A tryptophan lies exposed in the middle of a helical face of our target, a PBS lyase HEAT domain protein repeat-containing protein from Methanofollis. Other aromatic and aliphatic side chains surround it, interspersed with charged ones.

The target sequence: MGKIEEMESAGDLDGIADKVRSGATSERVAAAWKLGAHGDEGVRRLMPLLLDGSLEERWRAAMGLTRAGEKAVDPLIGALASERPETRSAAAWALQEIGDRKAVKPLIKALEDSEDSCRWMAAACLIRFADEEGLKALEDALGKESEEGRGYIGLLAEGS

The starting design, a minibinder of 69 residues: IKEVQRQIRMTARPIQFEKVNSHAAVKKAKKAGDKALVKKVRKDYKASIEEHQLAKQLAEDRLAELLAQ

Structure prediction before any mutation:
Amino acid sequence: MGKIEEMESAGDLDGIADKVRSGATSERVAAAWKLGAHGDEGVRRLMPLLLDGSLEERWRAAMGLTRAGEKAVDPLIGALASERPETRSAAAWALQEIGDRKAVKPLIKALEDSEDSCRWMAAACLIRFADEEGLKALEDALGKESEEGRGYIGLLAEGS
Amino acid sequence: IKEVQRQIRMTARPIQFEKVNSHAAVKKAKKAGDKALVKKVRKDYKASIEEHQLAKQLAEDRLAELLAQ
Repeated sequence: MGKIEEMESAGDLDGIADKVRSGATSERVAAAWKLGAHGDEGVRRLMPLLLDGSLEERWRAAMGLTRAGEKAVDPLIGALASERPETRSAAAWALQEIGDRKAVKPLIKALEDSEDSCRWMAAACLIRFADEEGLKALEDALGKESEEGRGYIGLLAEGS
Repeated sequence: IKEVQRQIRMTARPIQFEKVNSHAAVKKAKKAGDKALVKKVRKDYKASIEEHQLAKQLAEDRLAELLAQ
């Protein structure tokens, strides 16, 4: 049993959060995933990393937040308004992976994001949701994207 | 088993996002003429991809252990 499992057994969620930031390479992503299993307590510790973290911390947090499921939905919708485009994009991805339709209208709004990568992610997320309202809004947005952008939207929308 | 399979999938998906985000960040840095930033962005995304690949491999190893029981 590794250090993260020992911390979890002891209820040391702050220690696990420290591992997301500063653990060994083998521990960082696993720690974020573990936090995601702890509902509101995990979300509370992952959200600062998504909002203000480094490139790697942000993606670790986003991945862990997908595990938190519905408890992460409202905070993630809020993160769609972040001033940081990388945070907006990671939040959109996490919302799509959670699959809560509450995200559909916020993602439609994100189709008008000033950053190409954010628009592409929002479009890909709406394709994967396959929601009628989202797909209808997407028709106009796809026509405004470049051929390269539509190619990246396809890559992002590709399922596992 | 299902939870480990989900972990593998969730660990692998950021690789595609990092390609898109890297493209946008490099494009912005090139527009600004900032060669050092281009180099830093590429290095950072390469490191992040390697981290996710390691985490994915560890989860796949765990899945293989579970299936061998």

The binder lays two helices across this face. Each variant carries mutations in the binder and is compared with the reference, the best design up to that point. Every structure and binding outcome here is computed, not measured.

The first variant changes phenylalanine 17 to proline and histidine 23 to tyrosine, both in the first helix. Phe17 rests against the target's Trp59, Trp93, Met121 and Leu156, and His23 against its Tyr152. Predicted binding is about the same, and the starting design remains the reference. Pro17 reaches only target Ala90 and Trp93, while Tyr23 adds Trp120 and Glu148. Proline usually strains a helix, but new contacts, including some from binder Gln16, may compensate.

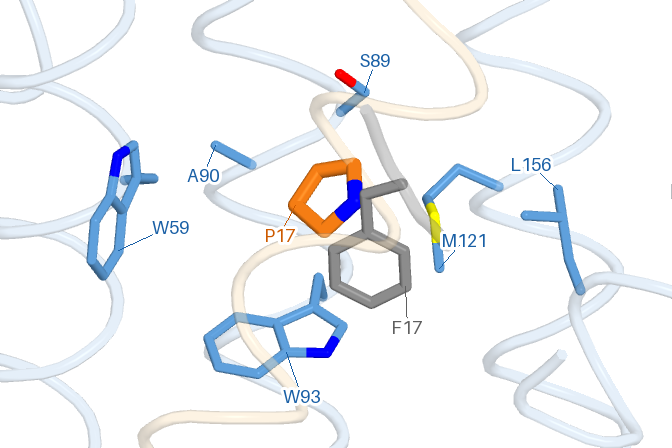
Phenylalanine 17 to proline, with the old side chain gray, the new one orange, and target residues including Trp59, Trp93 and Met121 blue. Here and below, any dashes link polar atoms that lie close in one sampled model; the text goes by what most predictions agree on, which may be fewer bonds.

Now take histidine 23 to tyrosine alone, replacing the ring that lies against target Tyr152. The variant ties with the reference in silico and is set aside. Tyrosine keeps that contact, meets target Trp120 and hydrogen bonds to Glu148, so additional contacts need not mean a better design.

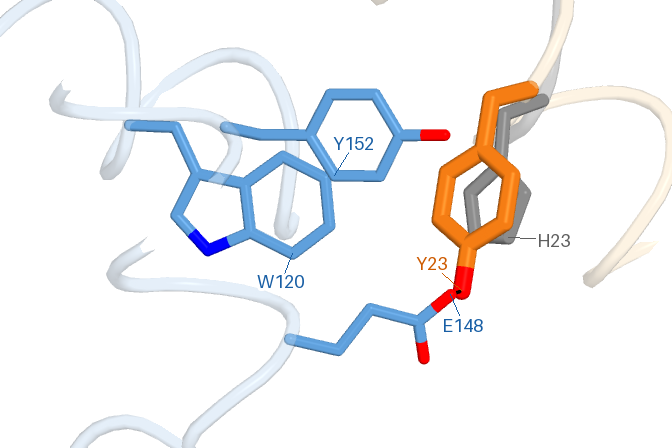
Histidine 23 to tyrosine, beside target Trp120, Glu148 and Tyr152.

Next come methionine 10 to alanine and glutamine 16 to lysine. Met10 lies among target Trp33, Met63, Thr66 and Glu97, whereas Gln16 only grazes Leu155, Leu156 and Glu158. The pair leaves predicted binding essentially unchanged and is not kept. Ala10 retains target Trp33 and Met63, and Lys16 forms a salt bridge with Glu158 and a hydrogen bond to the Leu155 backbone. Gains and losses may cancel.

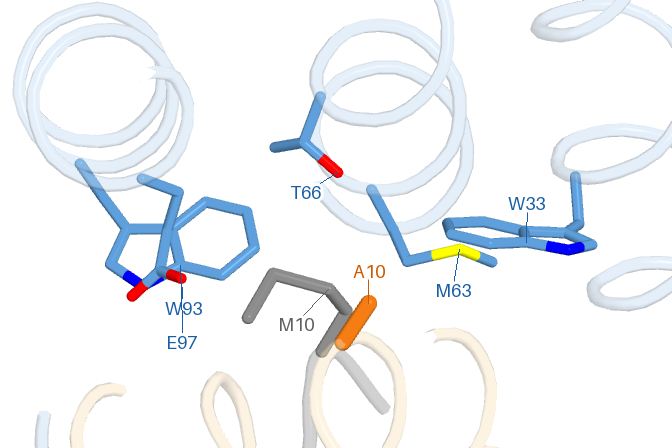
Methionine 10 to alanine, among target Trp33, Met63, Thr66 and Glu97.

Another variant combines methionine 10 to lysine, in that same largely nonpolar hollow, with leucine 54 to glycine, where the second helix covers target Thr25 and Ser26. It is predicted to impair binding and is dropped. The binder cannot be placed reliably on the target, so there are no new contacts to read. Burying a charge could be costly, as could putting flexible glycine in a helix.

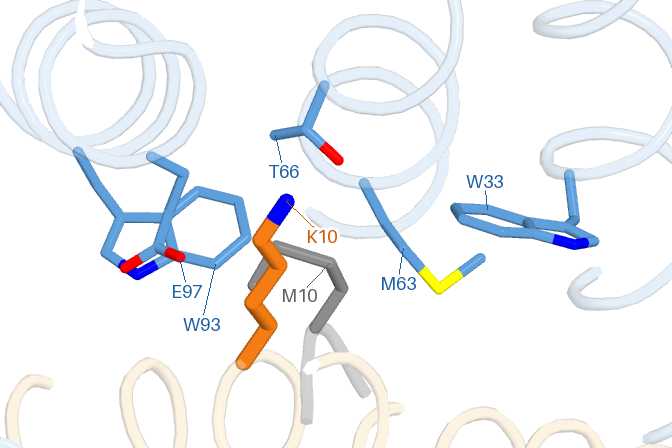
Methionine 10 to lysine, with target Trp33, Met63, Trp93 and Glu97.

Consider proline 14 to phenylalanine with histidine 52 to phenylalanine, one in each helix. Pro14 touches target Trp59 and Trp93, and His52 merely brushes Trp59. This variant outperforms the reference in silico by a wide margin and takes its place. Phe14 keeps both tryptophans and adds target Met63, while Phe52 settles against Val29, Trp59, Arg60 and Met63. The rings probably bury the nonpolar center more fully, and removing proline may steady the helix, though neither mutation can be credited separately.

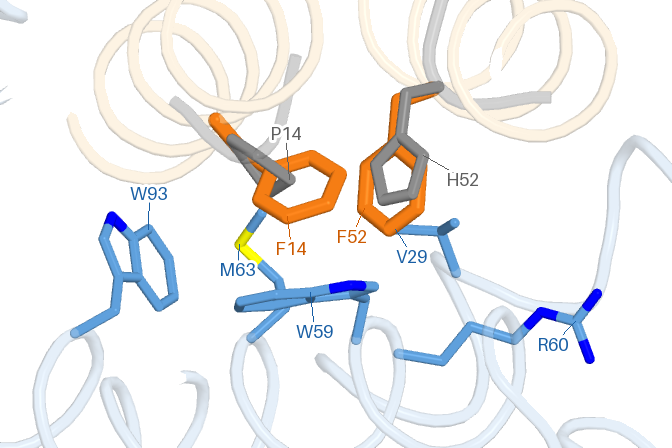
Histidine 52 to phenylalanine and proline 14 to phenylalanine, around target Trp59, Met63 and Trp93.

On this new background come threonine 11 to phenylalanine and histidine 23 to leucine. Thr11 hardly reaches target Met63, and His23 now hydrogen bonds to Tyr152 as well as resting on it. The combination underperforms in silico and is discarded. Phe11 meets target Val29 and Met63, but Leu23 nearly loses Tyr152, and binder Arg6 loses its hydrogen bond to the target backbone. The polar losses may outweigh the added packing.

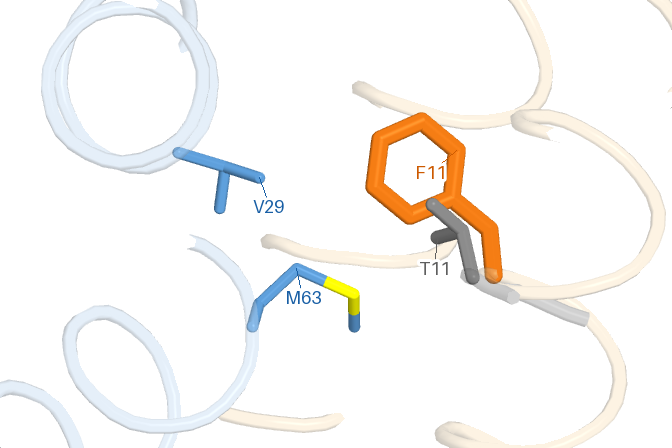
Threonine 11 to phenylalanine, near target Val29 and Met63.

Leucine 54 to glutamine puts a polar side chain where leucine covers target Thr25 and Ser26. Predicted binding holds steady, and the reference stands. Gln54 keeps only Ser26, which suggests that this peripheral position does not need a hydrophobic residue.

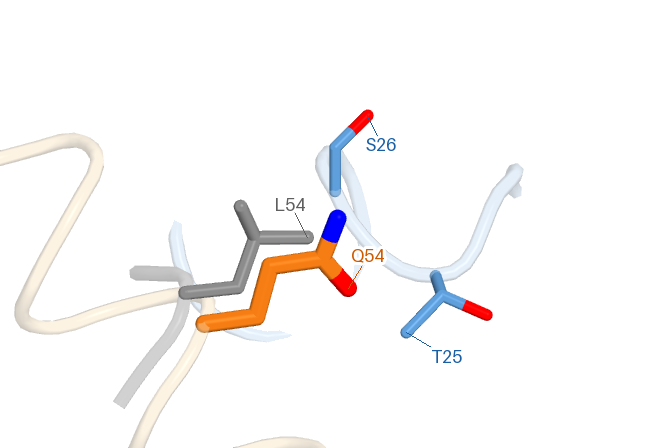
Leucine 54 to glutamine, beside target Thr25 and Ser26.

Lysine 27 to glutamate reverses the charge of a first-helix residue that forms a salt bridge with target Glu148. The computed result is a draw, so lysine stays. Glu27 makes only glancing contact with target Glu148 and Tyr152. The bridge is probably worth little, as is common where water competes for both charges.

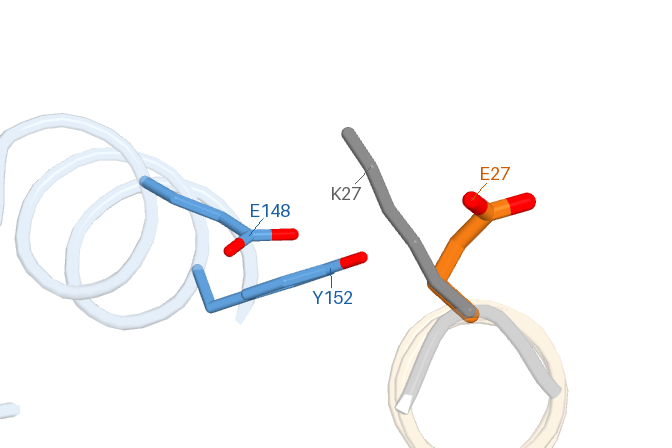
Lysine 27 to glutamate, near target Glu148 and Tyr152.

The next pair is arginine 6 to histidine and glutamate 51 to tryptophan. Arg6 leans on target Trp33 and hydrogen bonds to the Thr66 backbone, while Glu51 touches Thr25, Arg28 and Val29 and pairs with Arg60. The variant is predicted to impair binding severely and is rejected. His6 scarcely reaches target Glu97, and Trp51 keeps Thr25 and Val29 without the salt bridge. Binder Phe52 also loses target Val29 and Arg60. A bulky ring may both remove a useful charge and dislodge its neighbor, although His6 could share the blame.

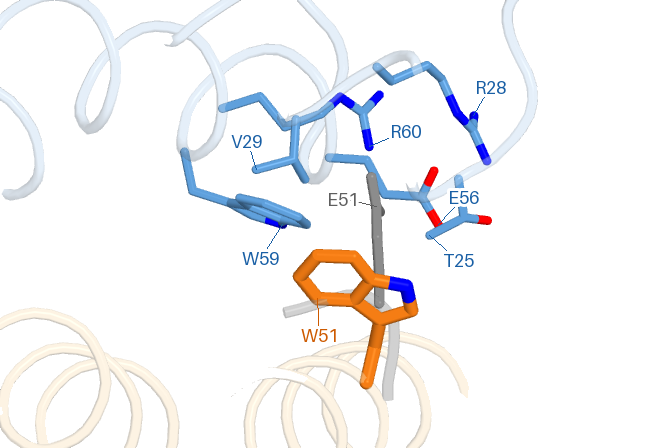
Glutamate 51 to tryptophan, among target Thr25, Arg28, Val29 and Arg60.

Glutamate 3 to lysine alters a residue near the binder's amino terminus that pairs with target Arg67. There is no appreciable change in predicted binding, and the mutation is left behind. Lys3 finds no lasting partner. Either this outlying bridge matters little, or gains elsewhere, such as binder Lys28 pairing with target Glu115, offset it.

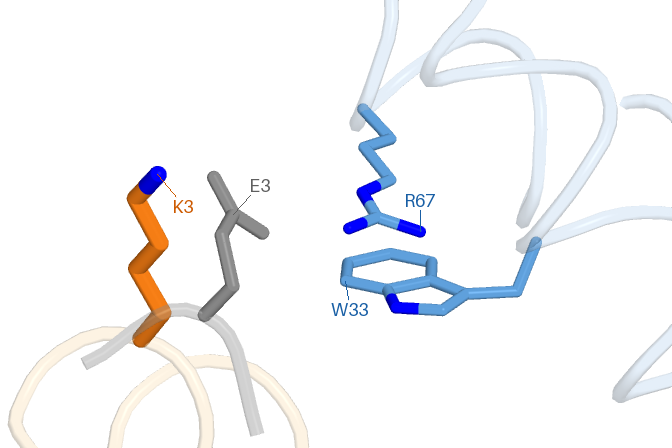
Glutamate 3 to lysine, near target Trp33 and Arg67.

Threonine 11 to alanine trims a side chain that just skims target Met63. It performs on a par with the reference in silico and is not adopted. Ala11 sits against Met63, so the threonine hydroxyl appears dispensable.

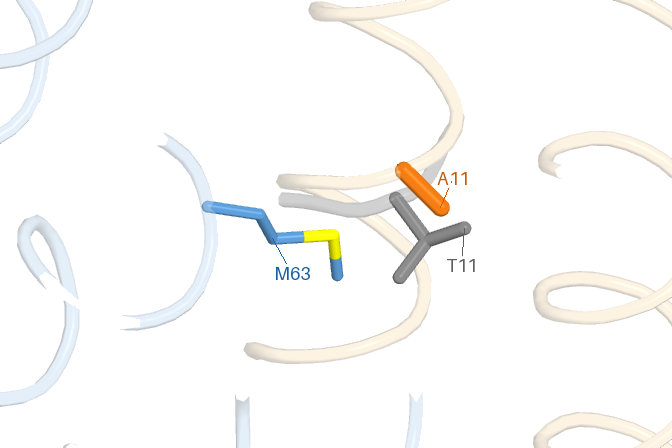
Threonine 11 to alanine, beside target Met63.

Now methionine 10 to arginine joins arginine 13 to leucine. In the reference, Met10 touches target Trp33, Met63 and Glu97, while Arg13 forms a salt bridge with Glu97 and lies against Arg128 and Ser160. Together the mutations are predicted to impair binding, and neither is kept. Arg10 takes over the bridge and hydrogen bonds to target Thr66, Leu13 reaches only Gly159, and binder Phe17 loses target Trp93. Both variants with a positive charge at position 10 fare worse, consistent with a burial penalty, but each carries a second mutation.

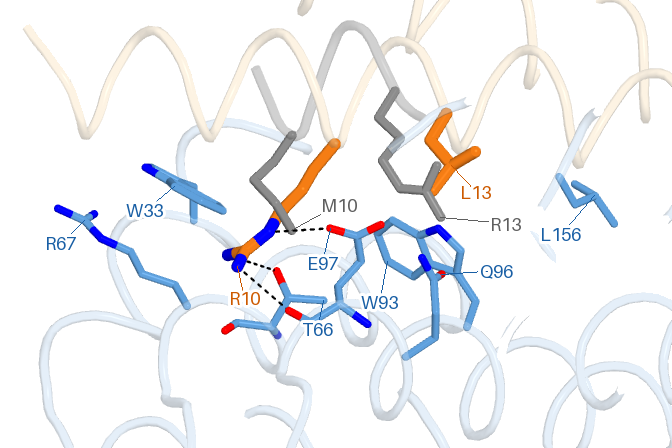
Methionine 10 to arginine and arginine 13 to leucine, with target Trp33, Thr66, Trp93 and Glu97.

Arginine 6 to proline replaces the side chain that contacts target Trp33 and the Thr66 backbone. The variant matches the reference in silico without displacing it. Pro6 still touches Trp33, and the hydrogen bond seems expendable. Proline may be tolerated because it falls early in the helix.

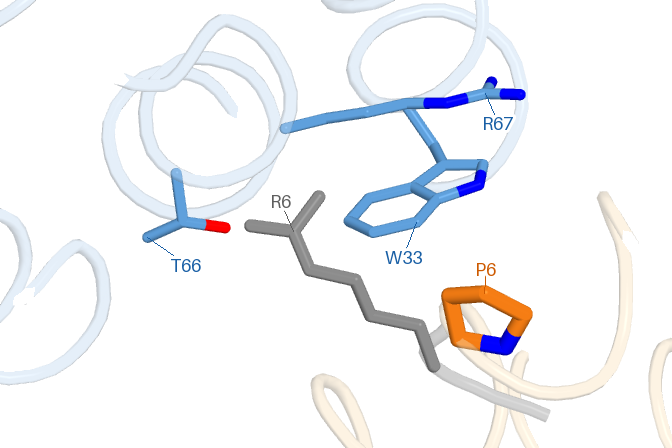
Arginine 6 to proline, near target Trp33, Thr66 and Arg67.

Return to the center with phenylalanine 14 to leucine and phenylalanine 52 to tyrosine. Both rings touch target Trp59 and Met63, with Phe14 also on Trp93 and Phe52 on Val29 and Arg60. Predicted binding is much the same, and the phenylalanines stay. Leu14 keeps the same partners, while Tyr52 gives up Met63 and hydrogen bonds to the Arg60 backbone. Nonpolar bulk seems to matter more here than the exact side chain.

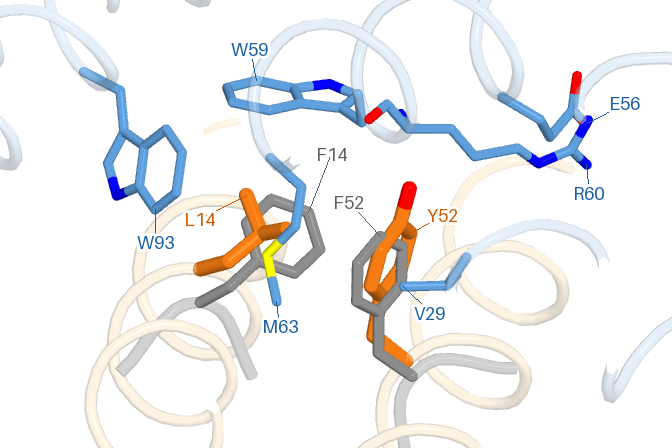
Phenylalanine 52 to tyrosine and phenylalanine 14 to leucine, around target Trp59, Arg60, Met63 and Trp93.

Alanine 24 to isoleucine and leucine 58 to threonine lie at opposite ends of the interface, where Ala24 touches target Tyr152 and Leu58 touches Ser26. The pair is neutral in silico and is not carried forward. Ile24 adds target Trp120, while Thr58 has no stable contact. The effects may balance, or both may be small.

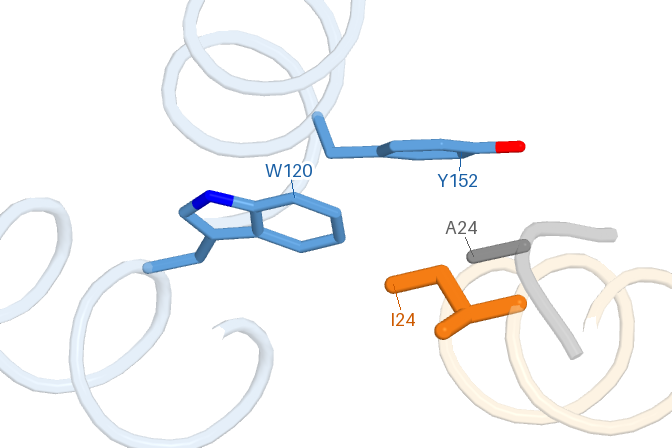
Alanine 24 to isoleucine, beside target Trp120 and Tyr152.

Next are arginine 13 to tyrosine and glutamate 18 to leucine. Arg13 pairs with target Glu97 but sits close to the like charge of Arg128, and Glu18 lies against Trp59. This variant is predicted to improve binding greatly and becomes the reference. Tyr13 rests on target Glu97, Gly159 and Ser160, Leu18 covers Trp59, and binder Asn21 gains a hydrogen bond to target Ser89. Tyrosine may relieve repulsion while filling space that leucine at 13 did not, and Leu18 probably suits an indole ring better than a carboxylate does. Their separate shares are unknown.

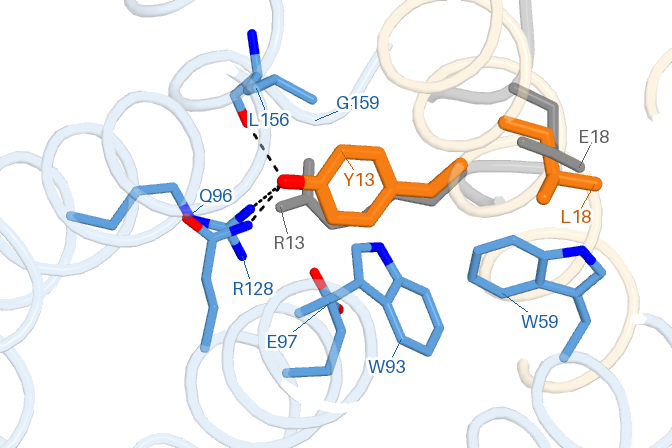
Arginine 13 to tyrosine and glutamate 18 to leucine, with target Trp59, Trp93, Glu97 and Arg128.

Alanine 12 to glycine removes a methyl group that has no steady partner on the target. Predicted binding scarcely moves, and alanine is retained. Gly12 is likewise out of contact, and the helix apparently tolerates the added flexibility.

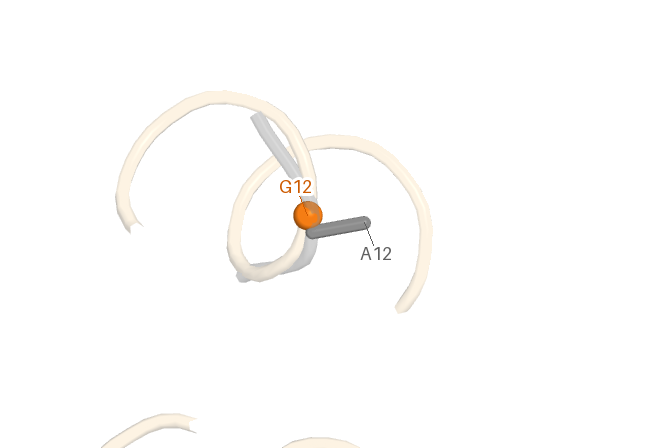
Alanine 12 to glycine, with no target residue near enough to be drawn.

Methionine 10 to valine shortens a side chain that now touches target Trp33 and Glu97. The variant outperforms the reference in silico and replaces it. Val10 keeps both partners and adds target Met63 and Trp93. Since this mutation comes alone, the gain is its own. A compact, branched side chain probably fits the hollow more snugly than methionine and fills more of it than alanine.

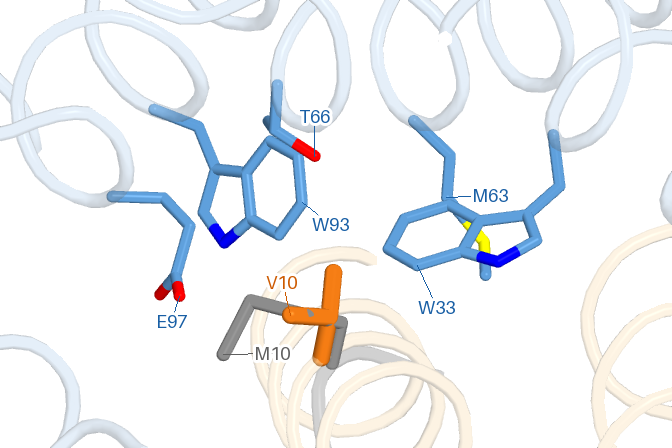
Methionine 10 to valine, among target Trp33, Met63, Trp93 and Glu97.

That variant is the best overall and far outperforms the starting design in silico. It carries methionine 10 to valine, arginine 13 to tyrosine, proline 14 to phenylalanine, glutamate 18 to leucine and histidine 52 to phenylalanine, and its interface is predicted with confidence.

The final sequence: IKEVQRQIRVTAYFIQFLKVNSHAAVKKAKKAGDKALVKKVRKDYKASIEEFQLAKQLAEDRLAELLAQ

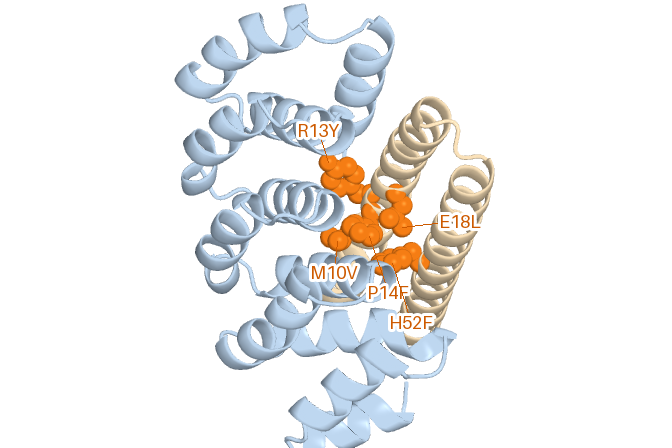
The whole final complex, with the target pale blue, the binder pale orange and the side chains that differ from the start as orange spheres.

The predictions favor a binder that covers the target's Trp59, Met63 and Trp93 with nonpolar side chains from both helices. Binder positions 14 and 52 suit large hydrophobic residues, with the leucine and tyrosine pair serving about as well as two phenylalanines. Position 10 favors compact valine. Tyrosine at 13 and leucine at 18 are favored together, and in the final model Tyr13 also hydrogen bonds to target Gln96 and the Leu156 backbone. Binder Phe17 extends this core, although one variant loses it without a net predicted cost.

Around the core, the predictions support keeping binder Glu51 opposite target Arg28 and Arg60, and a ring that can hydrogen bond, histidine or tyrosine, at position 23. Binder positions 3, 6, 12 and 27 each tolerate a substitution, and 54 accepts glutamine. The choices to avoid are a positive charge at 10, tryptophan in place of the acid at 51, and phenylalanine at 11 combined with leucine at 23. Each of these warnings rests on a double mutation, so the accompanying glycine at 54, leucine at 13 and histidine at 6 also remain suspect.